# Mutating a helical minibinder against a Micrococcales polyketide cyclase family protein

A lysine stood out at the binding site, a positive charge on a stretch of target helix otherwise lined with methionine, leucine, alanine and valine. The target was a Micrococcales protein of the polyketide cyclase / dehydrase and lipid transport family, and the binder was a two-helix protein of 65 residues. All structures and outcomes described here came from computation, not from experiment.

Target sequence: MADRTESSIEIAAKPGEVLDVIADFESYPDWAAEVKQVTVLSEEGDGWADQVRFTLDAGVIKDTYVLDYEWDIRKNGTGVLSWQLIEGTVLKAMNGSYTLTAAAKELTTVTYRLAVDVKVPMLGMLKRKAEKVIIDTALKELKKRVEG

Starting binder, which served as the first lead: SGAAAANPALIAFFLQVVPKANEFLKRLLEESDGGEDDEEEIMRRFDEYVDELFKDFVKEFEARQ

Computed backbone of the complex, before any changes:
């Protein structure tokens, strides 16, 4: 039995095409009013982001947080990208991963695992429901954006 | 894309939900005398409220996309 919240989806695209959508950090403010700024703070020599700062303004709640990314990706785009929270005001944990496998030539299975937490008390049931909703919604939107 | 890892808009929504859920739970506890039967009913009502919050969020999020 898994101790983490996770889900999978199949996307009709090559793994590299899926990754290109996932890694386009600087376009995020264009789609979401709550995302005021996204800044890539550091990159590896191959252009993969290491640390990315997000500034969110969600009405009465504001947070600036930094995620530290690790990319273990093969040339064909399969593998694992993961992240963890290294700095946040309201967030206490924000750790997760995408695993990309080729289900067929033009079909990618994406598995998303996530753990989120905040510095204020929260019931575990709320945490698990939130993780499930975030994961399922993110996978559905990723599929939509990749497939067009 | 809004589909990247730990989608920031979804995180922003999560940050908004926590205080709403905590306030609702606080109100349920204040209305209760603390019996065991009350605890089960409190958790049932909390669960329903949280499900409705997330249902409304998903509907709104998908409408924006």
């Amino acid at each position: 039995m898994a101790d983490r919240t996770e889900s999978s989806i199949e996307i009709a695209a090559k793994p590299g095409e899926v990754l290109d959508v996932i890694a386009d950090f600087e376009s995020y403010p264009d789609w979401a009013a709550e995302v005021k700024q996204v800044t890539v703070l550091s990159e590896e020599g191959d252009g993969w982001a290491d640390q990315v700062r997000f500034t969110l303004d969600a009405g009465v709640i504001k947070d600036t947080y930094v995620l530290d990314y690790e990319w273990d990706i093969r040339k064909n785009g399969t593998g694992v990208l993961s992240w963890q929270l290294i700095e946040g005001t309201v967030l206490k944990a924000m750790n997760g991963s995408y695993t990309l496998t080729a289900a067929a030539k033009e079909l990618t299975t994406v598995t998303y695992r996530l753990a989120v937490d905040v510095k204020v008390p929260m019931l575990g049931m709320l945490k698990r429901k939130a993780e499930k909703v975030i994961i399922d919604t993110a996978l559905k939107e990723l599929k939509k954006r990749v497939e067009g | 894309s809004g589909a990247a890892a730990a989608n920031p808009a979804l995180i922003a929504f999560f940050l908004q939900v926590v205080p709403k859920a905590n306030e609702f739970l606080k109100r349920l506890l204040e209305e209760s005398d603390g019996g065991e039967d009350d605890e089960e009913e409190i958790m049932r009502r909390f669960d329903e409220y949280v499900d409705e919050l997330f249902k409304d969020f998903v509907k709104e999020f998908e409408a924006r996309q």

1. The first design mutated binder Gly2 to Ser and Asn7 to Glu. Gly2, in the N-terminal loop, had grazed target Trp31 and Arg145, and Asn7, in helix 1, had brushed target Tyr112. Predicted binding was far weaker, and the starting binder remained the current lead. No reliable pose emerged to show whether one mutation or the pairing was responsible in this background.

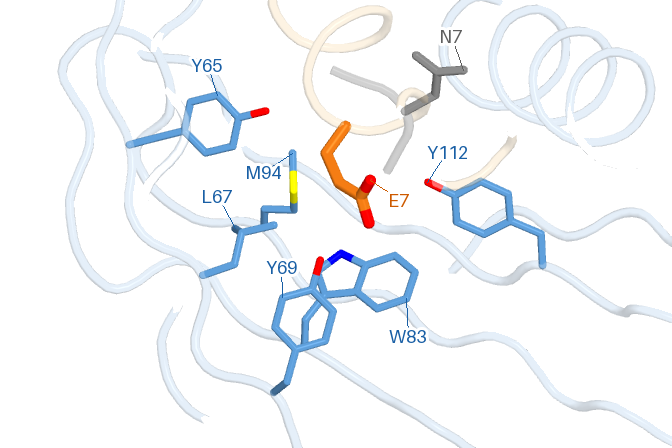
Binder Asn7 to Glu, with the old side chain gray, the new one orange, and target residues including Tyr65, Trp83 and Tyr112 blue. Dashes in these pictures mark polar contacts in a single prediction; a bond that most other predictions lack is treated as absent in the text.

2. Binder Asn22, whose side chain reached from helix 1 to hydrogen-bond with the backbone of target Pro121, was mutated to Ser. The design underperformed the current lead in silico by a wide margin. It could not be placed with confidence, but serine is shorter than asparagine and may have been unable to reach that backbone.

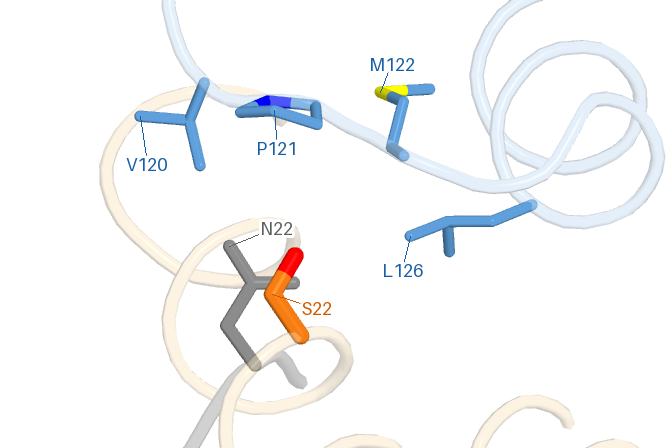
Binder Asn22 to Ser, beside target Val120, Pro121 and Met122.

3. Binder Ala12 to Glu and Leu25 to Ile altered helix 1 where it rested on target Glu34 and Leu123, respectively. Predicted binding fell sharply, and the new contacts were uncertain. An acid next to target Glu34 may have been repelled, or the β-branched isoleucine may have fitted poorly.

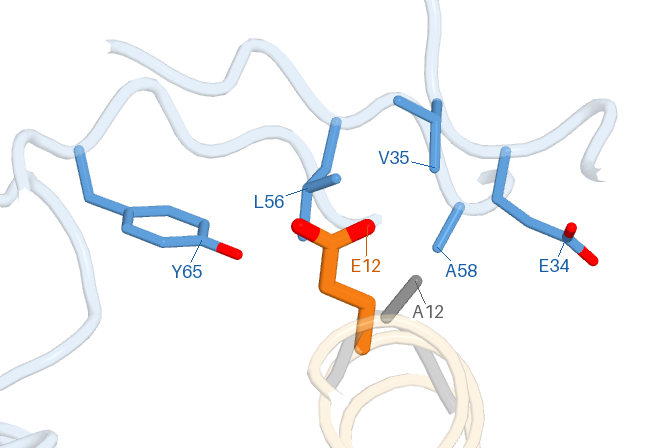
Binder Ala12 to Glu, laid onto the earlier pose near target Glu34, Val35 and Leu56.

4. This design combined binder Ala9 to Gly with Phe14 to Ala, both in helix 1. Ala9 had skimmed target Ala32, Glu34 and Val35, whereas Phe14 had nestled among target Val116, Val118, Met122, Ala130 and Ile134. It underperformed heavily in silico and gave no dependable pose. Removing the ring probably emptied a hydrophobic pocket, although glycine could also have loosened the helix.

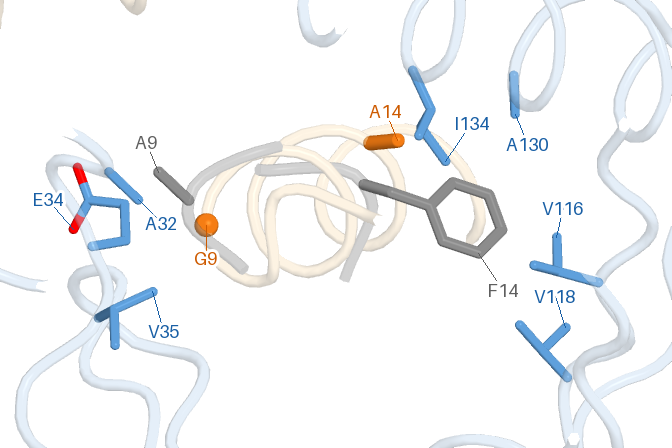
Binder Phe14 to Ala and Ala9 to Gly, with target Glu34, Val116, Val118 and Ile134.

5. Binder Ala6 to Ser was paired with Phe54 to Gln. Ala6, in helix 1, had no lasting partner, while Phe54, in helix 2, lay against target Leu126, Lys129, Ala130 and Val133. Much weaker predicted binding followed, with no settled placement. A polar amide was likely a poor match for that largely nonpolar helix face, though its effect was not isolated.

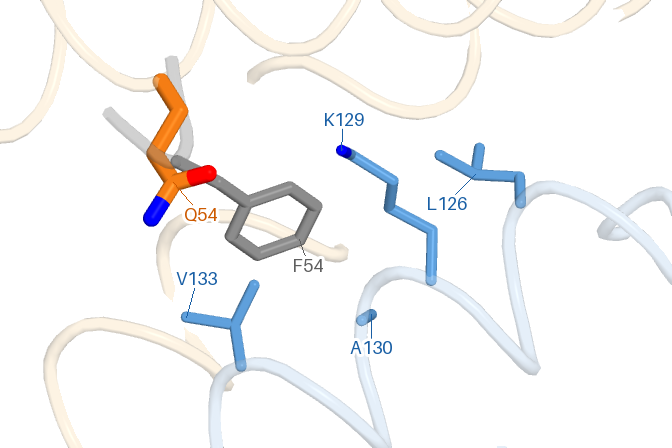
Binder Phe54 to Gln, facing target Leu126, Lys129, Ala130 and Val133.

6. Binder helix 1 received Ile11 to Met and Pro19 to Val. Ile11 had touched target Leu56, Leu91 and Met94, and Pro19 had made no steady contact. The design outperformed the current lead in silico and replaced it. Met11 kept target Met94 and shifted toward Val116 and Ile134, Val19 met target Ile61, and binder Asp47 picked up target Met125. Replacing proline restored a backbone NH and may have steadied the helix while adding nonpolar contact, but neither mutation could be credited alone.

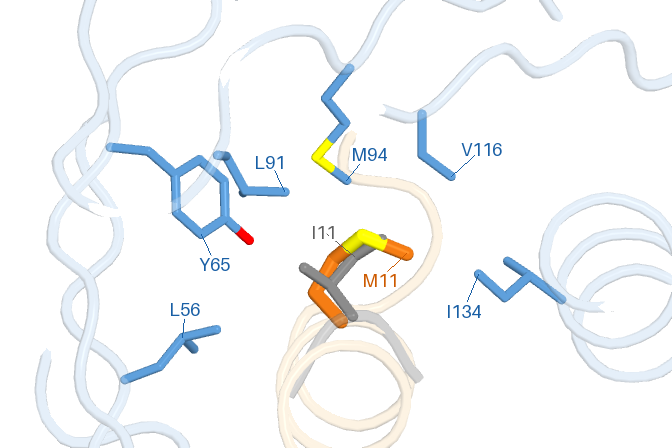
Binder Ile11 to Met, among target Leu56, Leu91, Met94, Val116 and Ile134.

7. Binder Leu25 to Val and Phe46 to Leu shrank one side chain on each helix. Both original residues had leaned on target Leu123, and Phe46 on Met125 as well. Predicted binding was weaker, so neither mutation was kept. Leu46 retained the ring's partners, but Val25 had no steady contact, and binder Asp47 lost target Met125. The smaller residues probably covered this hydrophobic patch less completely.

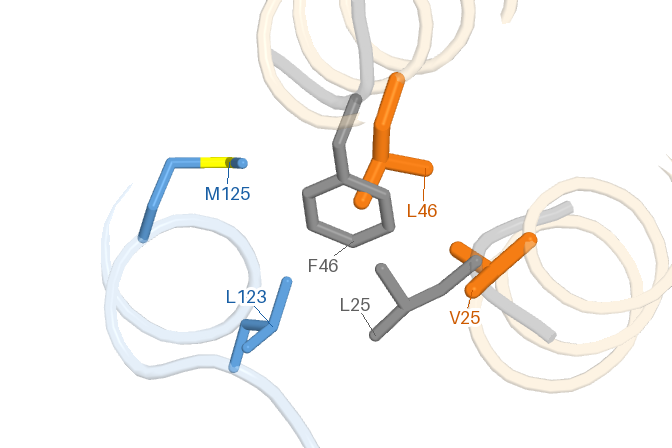
Binder Phe46 to Leu and Leu25 to Val, near target Leu123 and Met125.

8. Binder Pro8, which sat early in helix 1 against target Tyr28, Val35 and Phe54, was mutated to Ala. Predicted binding was essentially unchanged, and the current lead stood. Ala8 held target Val35 and Phe54 but lost Tyr28. Meanwhile binder Asn7, Phe13 and Gln65 gained target Tyr112, Glu34 and Trp31, respectively, which may have offset the loss.

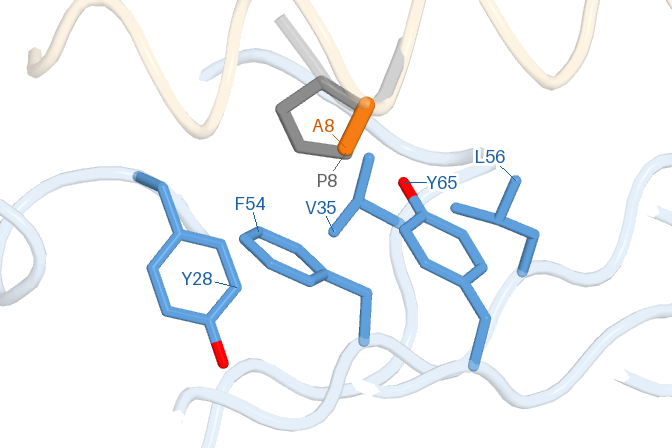
Binder Pro8 to Ala, with target Tyr28, Val35 and Phe54.

9. Binder Val18 to Phe was tried with Phe54 to Asp. Val18, in helix 1, had only skirted target Val118, Val120, Met122 and Leu126, and binder Phe54 had covered target Leu126, Lys129, Ala130 and Val133. The design underperformed severely in silico, leaving no trustworthy pose. The new ring may have been too bulky, and aspartate would have put charge on a mostly nonpolar surface, despite the nearby lysine.

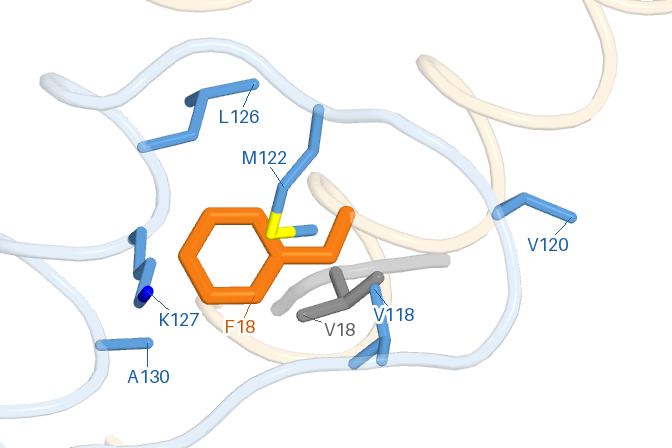
Binder Val18 to Phe, amid target Val118, Val120, Met122 and Leu126.

10. Binder Ala9, which touched target Trp31 in the current lead, was mutated to Leu. Predicted binding was stronger, and this design became the current lead. Leu9 lay along target loop residues Ala32 and Glu34. Binder Ala5 gained target Trp83 and Tyr98, and binder Ala6 also reached Trp83, although binder Asp47 left target Met125. The larger, helix-favoring side chain probably covered the loop better and may have reseated the start of helix 1.

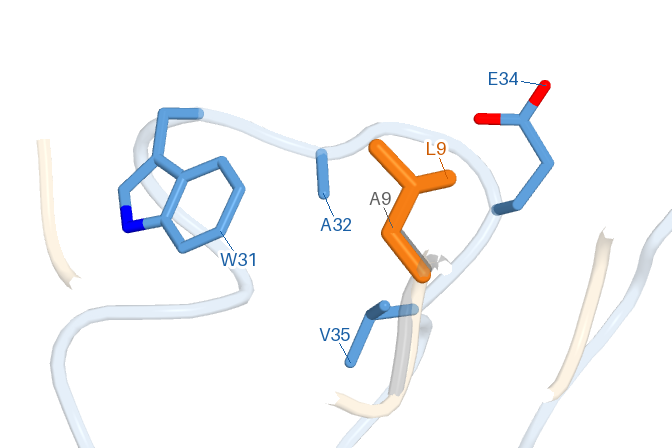
Binder Ala9 to Leu, beside target Trp31, Ala32, Glu34 and Val35.

11. Binder Pro8 to Ala was repeated with Leu9 in place, the proline still touching target Tyr28, Val35 and Phe54. The design ran about level with the current lead in silico and was not adopted. Ala8 again gave up target Tyr28, neighboring alanines traded partners, and binder Asn7 formed a hydrogen bond to target Tyr98. The position seemed to accept either compact side chain.

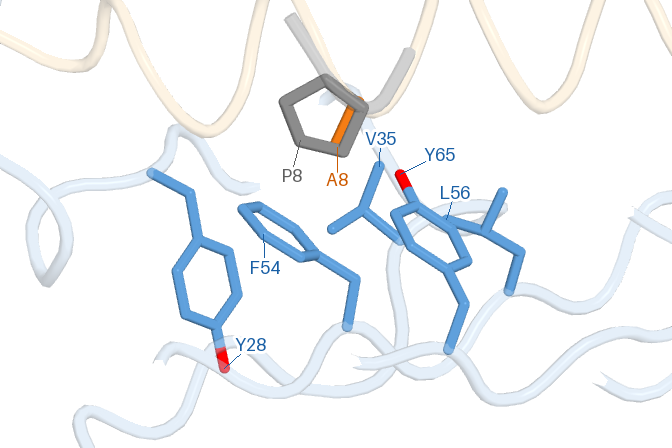
Binder Pro8 to Ala, near target Tyr28, Val35, Phe54 and Leu56.

12. Binder Gly2 to Ser was joined by Phe46 to Tyr. Gly2 had made glancing contact with target Tyr28, Trp31 and Arg145, and Phe46 had rested on target Leu123 and Met125. The pair outperformed the current lead in silico and was carried forward. Ser2 settled against target Tyr28 and Trp31, hydrogen-bonding through its backbone to Tyr28 and through its hydroxyl to target Glu141 and Arg145. Binder Asn7 also bonded to target Tyr28, while Tyr46 kept the old ring's partners. The new polar network was a plausible but unisolated cause, and serine evidently was not harmful in every setting, despite design 1.

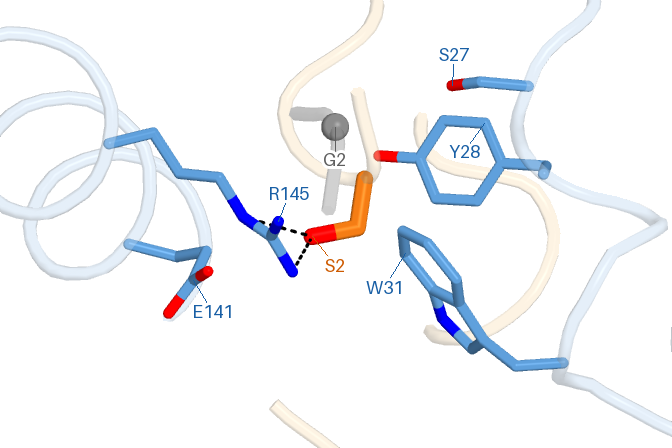
Binder Gly2 to Ser, with target Tyr28, Trp31, Glu141 and Arg145.

13. This design made binder mutations Ala5 to Glu, Pro8 to Ala, Met11 to Ile and Arg64 to Gln. Ala5 had touched target Phe25, Trp83 and Tyr98, its backbone bonding to target Ile22 and Tyr69. Pro8 had met target Tyr28, Val35 and Phe54, Met11 had met target Met94 and Ile134, and Arg64, in helix 2, had formed a salt bridge with target Glu34. Predicted binding scarcely moved, and the current lead was retained. Glu5 lay on target Trp31, Ala8 on target Val35 and Phe54, and Ile11 among target Leu56, Tyr65, Leu91 and Met94. Neutral Gln64 lost the salt bridge, so gains and losses may have cancelled.

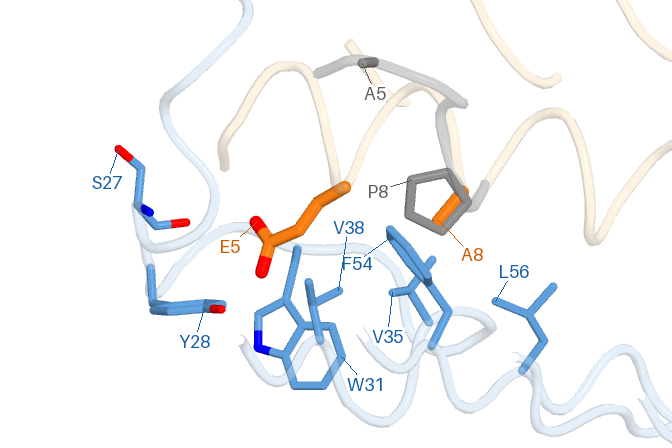
Binder Ala5 to Glu and Pro8 to Ala, with the old binder laid onto the new pose near target Tyr28, Trp31, Val35 and Phe54.

14. Binder helix 1 took Leu9 to Lys, Leu10 to Met, Leu15 to Phe and Val17 to Asn. Leu9 had contacted target Ala32 and Glu34; Leu10, target Ile134, Thr137 and Ala138; Leu15, target Ile61; and Val17, faintly, target Leu126. Predicted binding dropped steeply, and no convincing complex was modelled. Reshaping this aliphatic surface and making it more polar probably spoiled its fit, but no single mutation could be blamed.

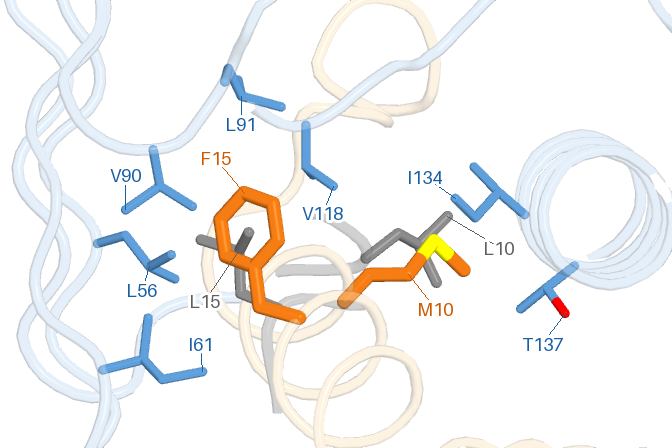
Binder Leu15 to Phe and Leu10 to Met, with target Ile61, Leu91, Ile134 and Thr137.

15. Binder Ala3 to Met, Asn7 to Glu, Pro8 to Ala and Met11 to Ile were combined in helix 1. Ala3 had touched target Leu142, and both its backbone and Asn7 had bonded to target Tyr28. Pro8 and Met11 had the partners described before mutation in design 13. The design outperformed the current lead in silico and took its place. Met3 extended among target Val21, Ala138, Glu141, Leu142 and Arg145, Glu7 hydrogen-bonded to target Tyr98, and Ala8 and Ile11 sat as in design 13. Binder Ser1 gained target Trp31 and Arg145, while binder Ala5 left target Phe25, Tyr69 and Tyr98 for Trp31. Methionine may have filled space beyond alanine's reach, though it was not tested alone. The contacts did not explain why binder Ser2 and Glu7 were accepted together here but not in design 1.

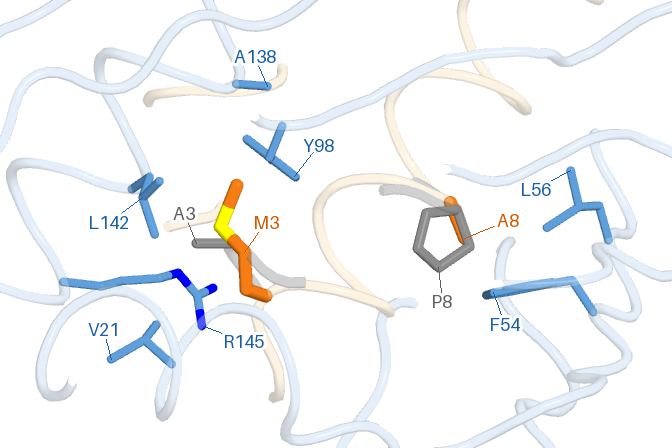
Binder Ala3 to Met and Pro8 to Ala, with target Val21, Phe54, Ala138 and Leu142.

16. Binder Leu15, in contact with target Ile61 from the middle of helix 1, was mutated to Lys. In silico, the design greatly underperformed the current lead. Its pose was unresolved, but burying a charge near target Ile61, Val90 and Leu91 would likely have been costly.

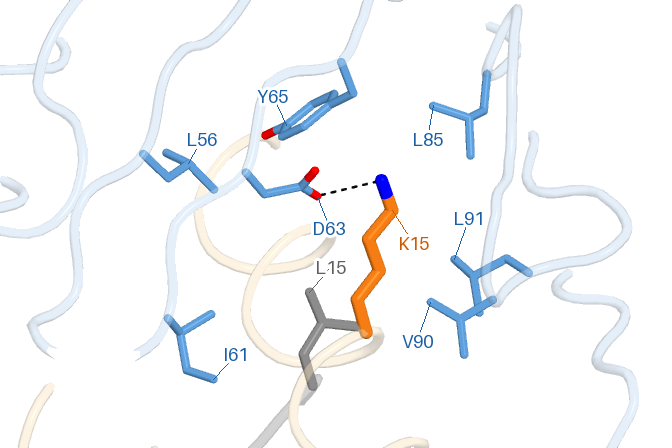
Binder Leu15 to Lys, among target Ile61, Asp63, Val90 and Leu91.

17. Binder Glu7 to Tyr, Phe14 to Val, Phe54 to Leu and Phe61 to Ser spanned both helices. Glu7 had bonded to target Tyr98, and Phe14 had filled the pocket around target Val116 and Ile134. Binder Phe54 had covered the target helix from Leu126 to Val133, and Phe61 had lain on target Thr137 and Glu141. Predicted binding was far weaker, with no credible pose. Loss of aromatic packing was a likely cause, and the tyrosine may have added crowding.

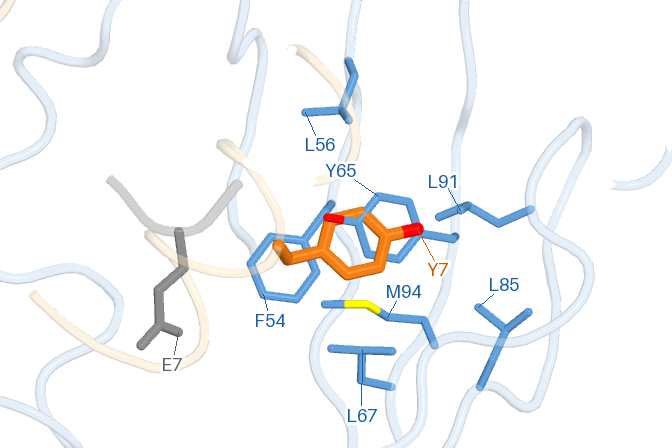
Binder Glu7 to Tyr, laid onto the earlier pose near target Phe54, Tyr65, Leu67 and Met94.

Design 15 was the best overall, with far stronger predicted binding than the starting binder. It carried Gly2 to Ser, Ala3 to Met, Asn7 to Glu, Pro8 to Ala, Ala9 to Leu, Pro19 to Val and Phe46 to Tyr, while position 11 had returned to isoleucine.

Final binder: SSMAAAEALLIAFFLQVVVKANEFLKRLLEESDGGEDDEEEIMRRYDEYVDELFKDFVKEFEARQ

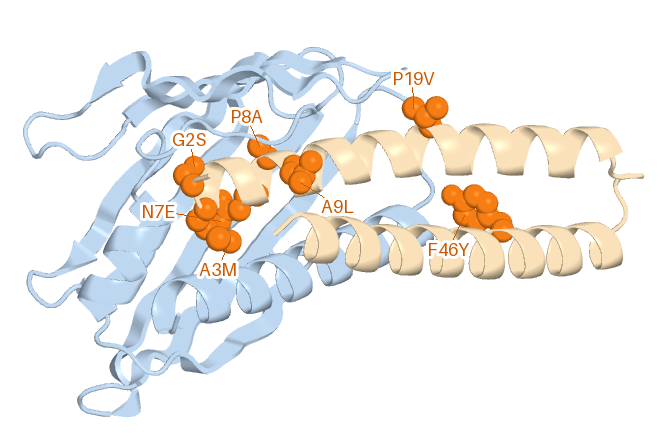
The final complex, with the target pale blue, the binder pale orange, and side chains that differ from the start as orange spheres.

The predictions favored a binder whose first helix presented a long hydrophobic surface, with an aromatic ring at 14 and aliphatic side chains at 10, 15 and 25. Leucine at binder position 9 was the only improvement isolated by a single mutation, while Ser2, Met3, Val19 and a hydrogen-bonding Glu7 arrived in favorable combinations. Position 8 accepted proline or alanine, and both isoleucine and methionine served at 11. On helix 2, the favored binders kept aromatic rings at 46, 54 and 61, alongside Asp47 and Asp51, which paired with target Lys129 but were never varied.

The predictions most clearly disfavored lysine at binder position 15 and the shortening of binder Asn22 to serine. With less certainty, because the mutations came in groups, they also argued against an acid at 12, a bulky ring at 18, β-branched residues at 25, and smaller, nonaromatic replacements for the rings at 14, 46, 54 and 61.